# Antibody loops against a WGR domain-containing protein

The target is a WGR domain-containing protein from Dadabacteria bacterium, possibly just one domain of it. The site lies mainly on its β-strands, with parts of nearby loops and a helix. The binder is an antibody Fv, numbered sequentially along each chain. All structures and binding outcomes here are computed, not measured.

Target sequence: MRTFEYGSNLIHVHAYKSVLDGWALDVVAVIESRGGGPTVARSVTPGDQRFASFDDAIAAGKRMALEFIERAAG

Starting binder: VH: EVQLVESGGGLVQPGGSLRLSCAASGFTISDYYMHWVRQAPGKGLEWVAYIYAGESDTSYADSVKGRFTISADTSKNTAYLQMNSLRAEDTAVYYCARQDIRGPGRYYLDYWGQGTLVTVSS VL: DIQMTQSPSSLSASVGDRVTITCRASQSILKLLAWYQQKPGKAPKLLIYSASTLQSGVPSRFSGSRSGTDFTLTISSLQPEDFATYYCQQYLSERLTFGQGTKVEIK

In silico complex, binder last:
Amino acid sequence: MRTFEYGSNLIHVHAYKSVLDGWALDVVAVIESRGGGPTVARSVTPGDQRFASFDDAIAAGKRMALEFIERAAG
Amino acid sequence: EVQLVESGGGLVQPGGSLRLSCAASGFTISDYYMHWVRQAPGKGLEWVAYIYAGESDTSYADSVKGRFTISADTSKNTAYLQMNSLRAEDTAVYYCARQDIRGPGRYYLDYWGQGTLVTVSS
Amino acid sequence: DIQMTQSPSSLSASVGDRVTITCRASQSILKLLAWYQQKPGKAPKLLIYSASTLQSGVPSRFSGSRSGTDFTLTISSLQPEDFATYYCQQYLSERLTFGQGTKVEIK
């Protein structure tokens, strides 16, 4: 599991070891802090891709979250 | 049968060092995240650190960062917590626990050891 | 870090009573919350994960629910063996955090 900060957002990425050898994404969550109000949670669908390492899976999940945040801003 | 057995606890003076062991059986520790969680006498649970030996992935609570080192020896199926520069506030029962990573949604601590007591006192 | 706030800190109840323990997260944690039971001198034992899924071997009198960032553990009919301290724990973040605990005492 890994957590990243991006502006007012927290990005949480969960990866697990797949039965087919390699790593898969389970959770890609974007938690937006709204000043003075409750946090807003979004889930990004991670898809079916497999990764050779934990670090590769985490990096992919982070990229998906960043793209989601930028798309929502734009 | 899954078992986790902690050892290495004892009485130590402030500034001293101690190494805890968590011997695992019934599973291969390189397939799991191994955690240390501590509990001060009469207090709640505090997460300390984790290791995933398969990827050399570690993390530490701020209260222990720079003083404690988590490690694993997969040939002995054992996780370790090296504790340096010990302080009175490190006095606690230290539990090891495992986190499954071999499927989605399995990120909780499903099995715990019996704990080993560390007392830091002058 | 994600703070988990449990209430009450302790309670006393009679055998057969319905007991409710609450836990609030400082941010959204989705449903990624576990409940643990700890008896004196023993290690914690997993009761519930994913907010509401009962771990194998746990009696059906235990249940969990979620409303936003508020989570509830319920014991429908308290038994003498349920005397323990209960902890919630979030696992959205790799920096795991626990609630302060709720001690359940049998009258």

At the start, the heavy chain meets target M1, R2, H14, Y16, K17, W23, D26 and F54. The light chain meets target M1 to T3, H12, H14, I31 and T39. Each mutant is built on and compared with the reference, the best design so far.

## The light chain and the target's N-terminus

Q: What do light-chain L32T and L96R do?

A: The mutant ranks about level, so the reference stays. Light-chain R96 lies against target M1, which the leucine only grazed, but light-chain E94 loses packing and a hydrogen bond at target T3. These shifts may cancel.

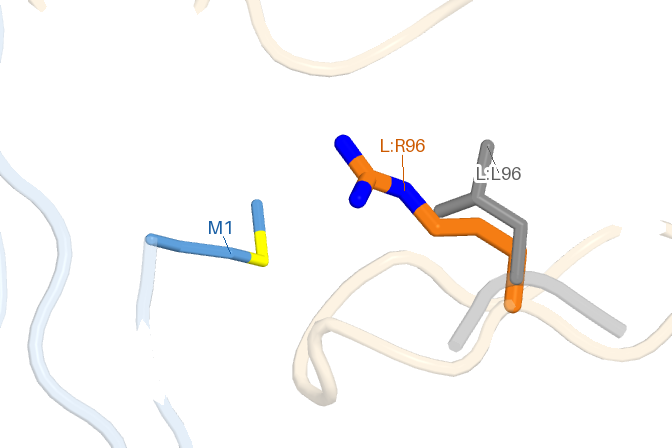
Light-chain L96R beside target M1, with the old side chain gray, the new one orange and target residues blue. Throughout, dashed lines are the polar contacts of just the one model drawn; only those that persist from model to model count as bonds in the text.

Q: How do heavy-chain D31N and Y33F fare with light-chain Q27G and E94L?

A: The mutant ranks far lower and is dropped. It cannot be placed reliably on the target, so its contacts are unknown. Leucine cannot make the side-chain hydrogen bonds that light-chain E94 offered target T3, but any of the edits could be responsible.

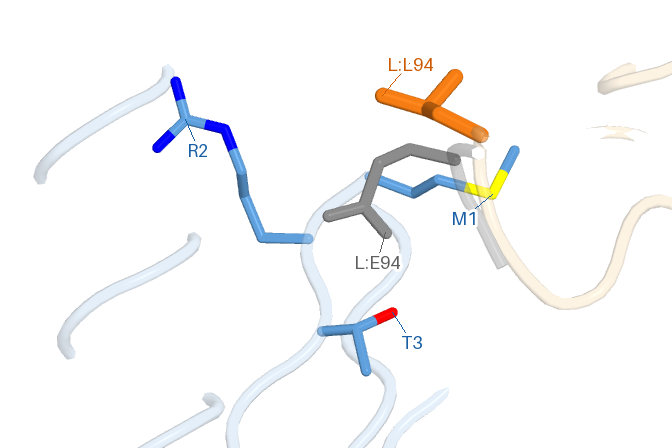
Light-chain E94L with target M1, R2 and T3.

Q: What follows from light-chain Y91S?

A: The edit is computed to be favorable and enters the reference. Either side chain only brushes target M1 and H14, so the effect is probably indirect. Heavy-chain Y50 and D57 gain hydrogen bonds to the target M1 backbone, although light-chain E94 loses one to target T3.

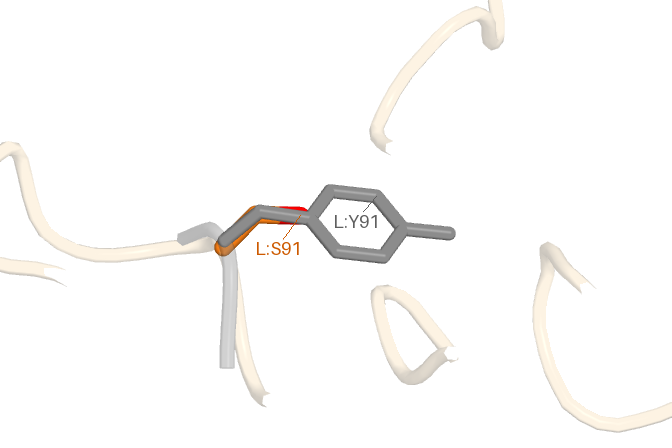
Light-chain Y91S, with no target residue near enough to draw.

## The strand face and the aromatic patch

Q: What about heavy-chain E55I, Q99L, R102K and Y107T?

A: The modelled interaction gets much weaker, and the reference stands. Heavy-chain I55 removes a like-charge pairing with target D55. However, heavy-chain T107 loses the ring's packing on target H14, D26 and V27 and its hydrogen bond to D26, while heavy-chain K102 eases away from target K17. These losses plausibly outweigh the relief.

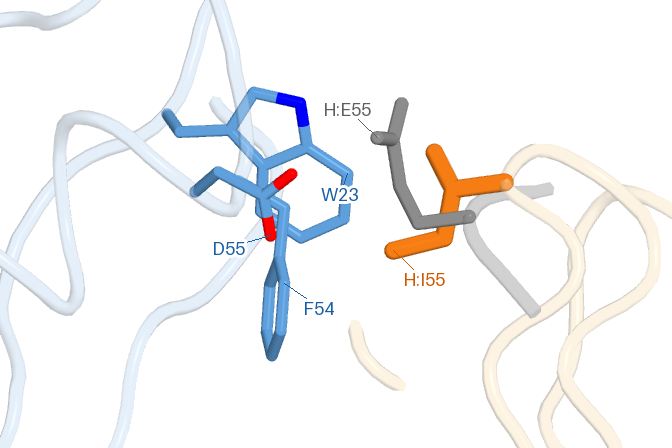
Heavy-chain E55I with target W23, F54 and D55.

Q: Where does heavy-chain Y33F with light-chain L32F, S91A and L92G rank?

A: Far lower, so it is set aside. The binder shifts on the target. Light-chain F32 gains packing on target H14 and V27, but light-chain G92 loses the leucine's packing on target H12 and I31 and its backbone hydrogen bonds. Heavy-chain F33 has no hydroxyl to bond to target M1. No single edit can be blamed.

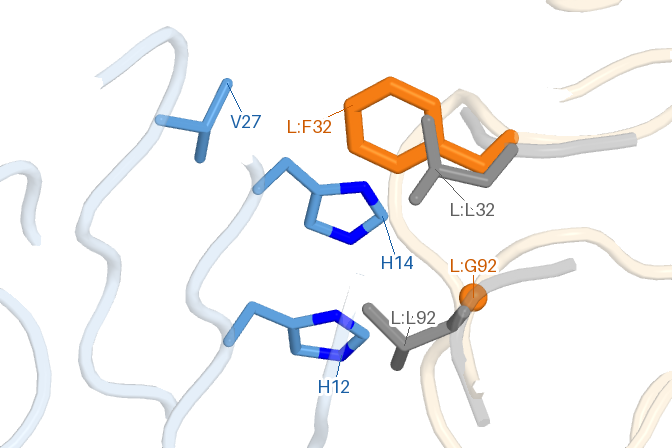
Light-chain L92G and L32F with target H12, H14 and V27, the old binder laid onto the new pose.

Q: What does light-chain L32H do?

A: The ranking is essentially unchanged, and the edit is not kept. Like leucine, histidine only skims target H14 and V27, which suggests a peripheral position.

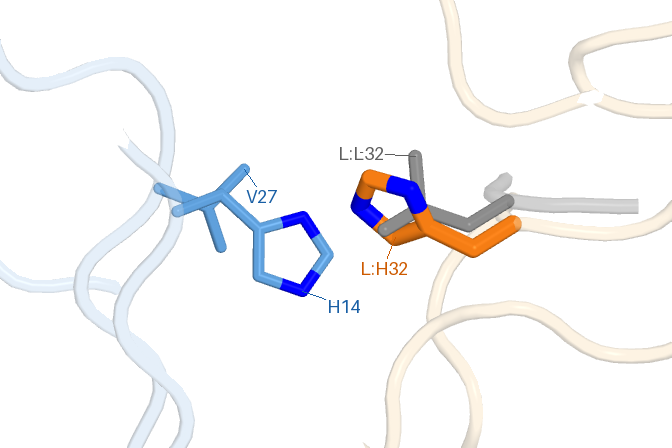
Light-chain L32H near target H14 and V27.

Q: How do heavy-chain Y52P and Y107G compare?

A: The pair is inferior by the score and is dropped. Heavy-chain P52 rests on target F54 instead of W23, which heavy-chain Y33 and E55 now cover. Heavy-chain G107 gives up the ring's contacts with target H14, D26 and V27, the likelier cost.

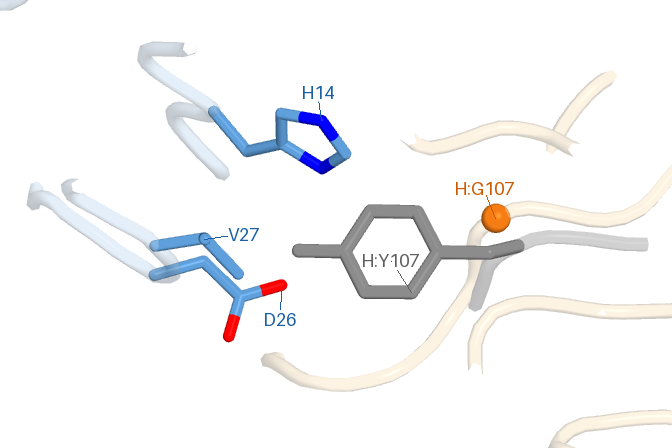
Heavy-chain Y107G with target H14, D26 and V27.

Q: What happens with heavy-chain Y33F and Y52F?

A: The mutant ranks lower, leaving the reference in place. Heavy-chain F52 still lies against target W23. Heavy-chain F33, however, trades packing and a backbone hydrogen bond at target M1 for contact with target F54, and heavy-chain D31 loses its salt bridge to target K17. The hydroxyl at heavy-chain 33 seems the more important of the two.

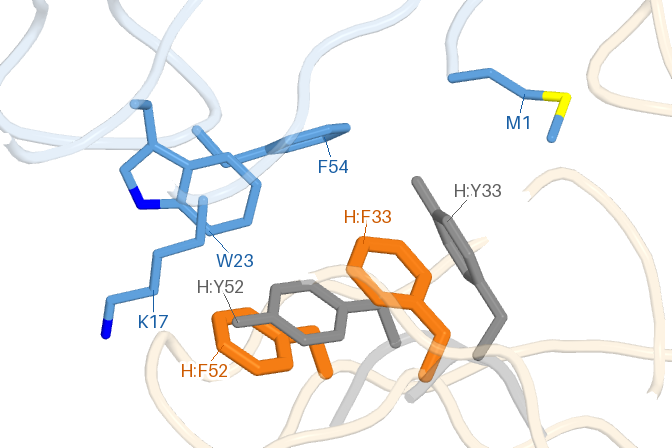
Heavy-chain Y33F and Y52F with target M1, K17, W23 and F54.

Q: And heavy-chain Y52P with Y108G?

A: The mutant ranks about the same and is not adopted. The proline again meets target F54, while heavy-chain Y33 picks up target W23, F54 and the A15 backbone. Heavy-chain 108 has no lasting target contact either way. Proline thus looks tolerable, pointing to Y107G as the earlier liability.

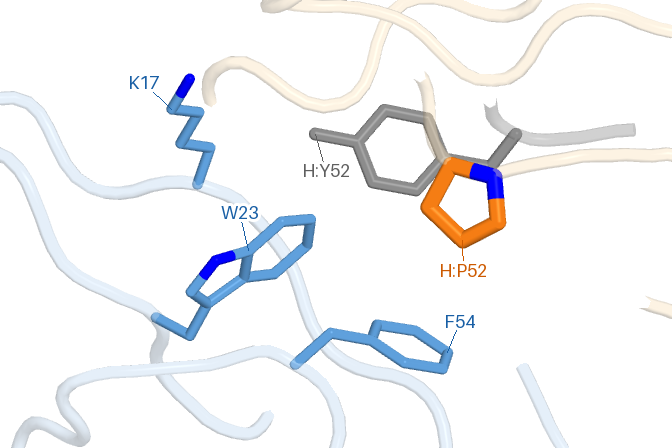
Heavy-chain Y52P with target K17, W23 and F54.

Q: What is the effect of heavy-chain Y107F?

A: It is computed to be neutral, so tyrosine stays. Phenylalanine keeps the packing on target H14, D26 and V27 without the hydrogen bond to D26. Here the ring appears to matter more than its hydroxyl.

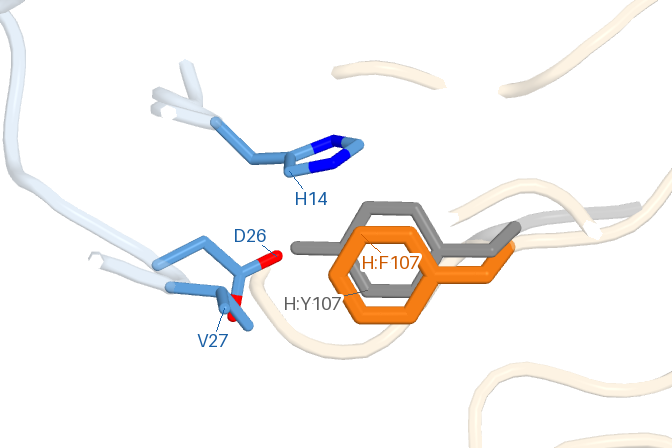
Heavy-chain Y107F with target H14, D26 and V27.

## The CDR-H2 and CDR-H3 loops

Q: How does heavy-chain Y52P, D57S, Y108G and L109F fare as a set?

A: It is superior by the score and becomes the reference. Heavy-chain S57 hydrogen-bonds to target R2 in place of a salt bridge, and both it and heavy-chain P52 lie against target F54. The like-charge pairing of heavy-chain E55 with target D55 disappears. Since Y52P with Y108G was neutral, D57S or L109F probably makes the difference. Serine may suit the acidic surroundings better, while heavy-chain F109 has no stable target contact and could act only indirectly.

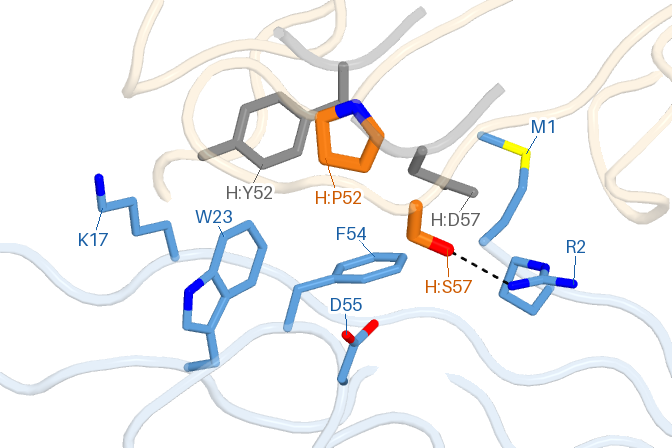
Heavy-chain D57S and Y52P with target M1, R2, K17, W23, F54 and D55.

Q: What do heavy-chain S56G, R102W, R106I and Y107F do together?

A: They are computed to be strongly unfavorable and are discarded. Heavy-chain W102 spreads over target K17, S18 and V19, and heavy-chain I106 reaches target M1 and H14. Yet heavy-chain F107 loses hold of target H14 and D26, and heavy-chain Y33 and Y50 stop packing on target M1. The new hydrophobic contacts may displace more useful ones.

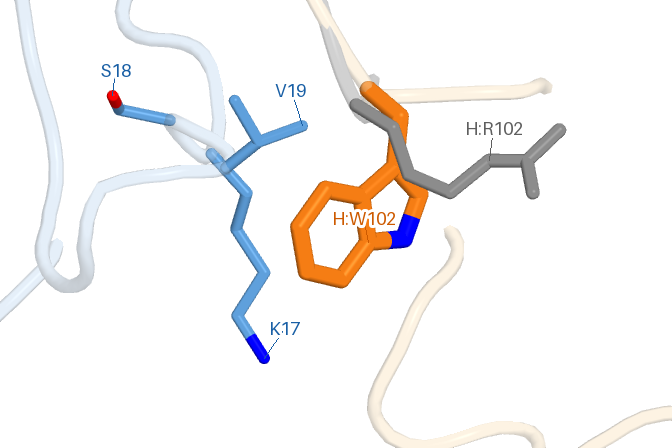
Heavy-chain R102W with target K17, S18 and V19.

Q: What about heavy-chain Y107D with light-chain L92S?

A: The modelled interaction gets much weaker, so neither is kept. Heavy-chain D107 loses the tyrosine's contacts, and its charge may be repelled by target D26. Light-chain S92 keeps the backbone hydrogen bonds and adds a bond to target H12, but gives up packing on target H12 and I31. Either edit could be costly.

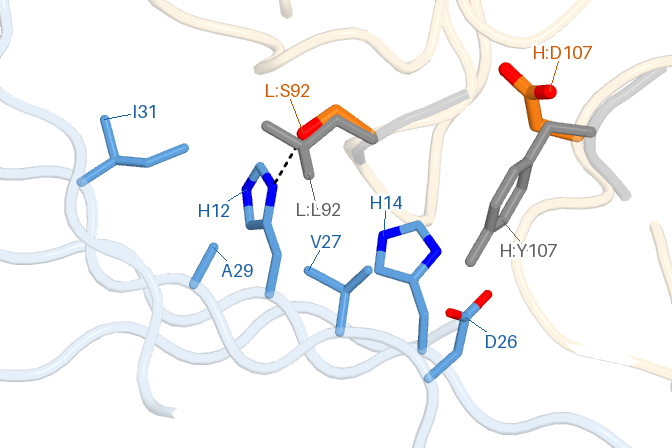
Light-chain L92S and heavy-chain Y107D with target H12, H14, D26, V27, A29 and I31.

Q: Where does heavy-chain I101L with light-chain S91Y rank?

A: It ranks higher, and both edits are carried forward. Heavy-chain L101 keeps the packing on target W23 and the backbone pairing with target K17. Heavy-chain G103 joins that pairing, and heavy-chain R106 forms a salt bridge with target D26, suggesting a better-seated CDR-H3. The edits are not separated, but the return of light-chain Y91 shows that serine there is no fixed requirement.

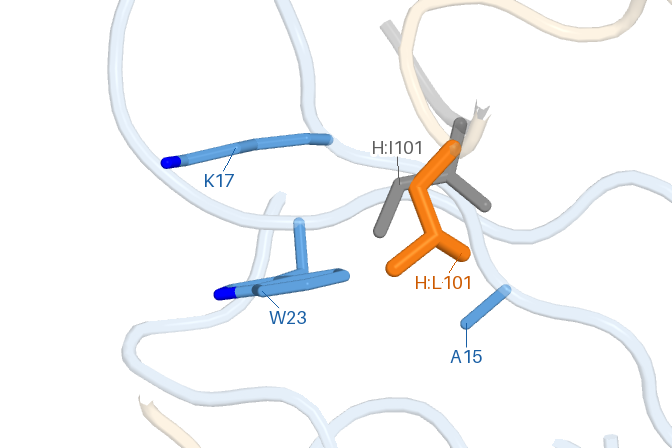
Heavy-chain I101L with target A15, K17 and W23.

Q: What does heavy-chain Y107G do in this reference?

A: It is computed to be unfavorable and is not kept. The tyrosine no longer has a persistent target contact, yet removing it costs heavy-chain L101 its hold on target K17 and W23, and heavy-chain D31 its salt bridge. The ring may support the loop's shape, which flexible glycine would loosen.

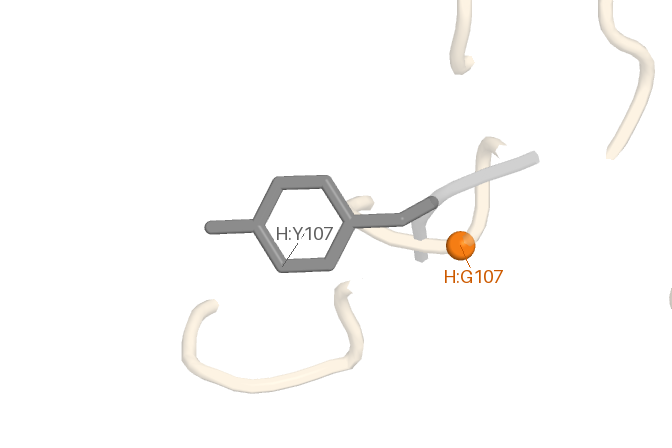
Heavy-chain Y107G, with no target residue within drawing range.

Q: How do heavy-chain Y33F, S56A, P104R and R106Y compare?

A: The mutant is inferior by the score, and the reference stands. Heavy-chain R104 bonds to target Y16 and the L25 backbone and takes over the salt bridge to target D26, which heavy-chain Y106 now hydrogen-bonds. These gains do not explain the result. Possible costs are the lost bond from heavy-chain 33 to target M1 and the loss of proline's rigidity.

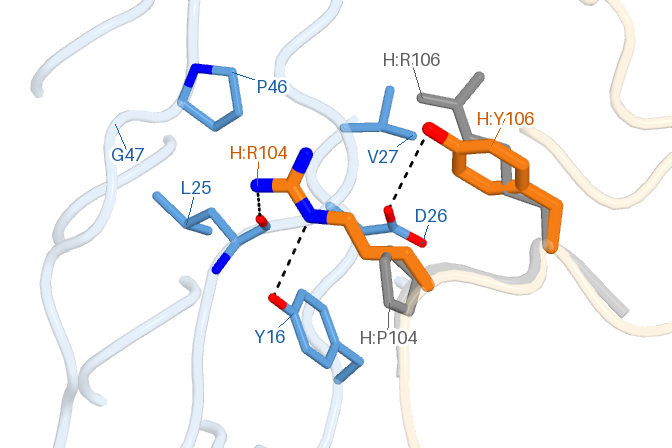
Heavy-chain P104R and R106Y with target Y16, L25, D26, V27, P46 and G47.

## What this target wants from a binder

The best design overall carries heavy-chain Y52P, D57S, I101L, Y108G and L109F, with the light chain back at its starting sequence. It ranks far higher than the start, and its interface is predicted with confidence.

Final binder: VH: EVQLVESGGGLVQPGGSLRLSCAASGFTISDYYMHWVRQAPGKGLEWVAYIPAGESSTSYADSVKGRFTISADTSKNTAYLQMNSLRAEDTAVYYCARQDLRGPGRYGFDYWGQGTLVTVSS VL: DIQMTQSPSSLSASVGDRVTITCRASQSILKLLAWYQQKPGKAPKLLIYSASTLQSGVPSRFSGSRSGTDFTLTISSLQPEDFATYYCQQYLSERLTFGQGTKVEIK

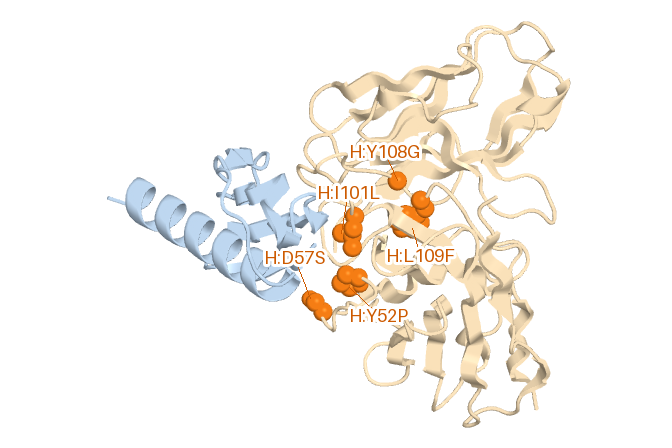
The final complex, target pale blue and binder pale orange, with side chains that differ from the start as orange spheres.

Around target M1, the predictions favor tyrosines at heavy-chain 33 and 50, which combine packing with hydrogen bonds to its backbone. Light-chain E94 supplies an acid for target R2 and T3, and light-chain L92 a hydrophobic side chain for target H12. Compact residues at heavy-chain 52 and 57 fit beside target F54.

In CDR-H3, the predictions favor leucine at heavy-chain 101 against target W23, backbone pairing with target K17, proline at 104 against target Y16, and arginine at 106 opposite target D26. Heavy-chain D31 adds an acid for target K17. Most of these preferences rest on contacts and combined edits.

The predictions most clearly disfavor removing the aromatic ring at heavy-chain 107, even when it makes no direct contact. Every mutant with heavy-chain Y33F or a smaller residue at light-chain 92 also ranks lower, though none of those edits is tested alone.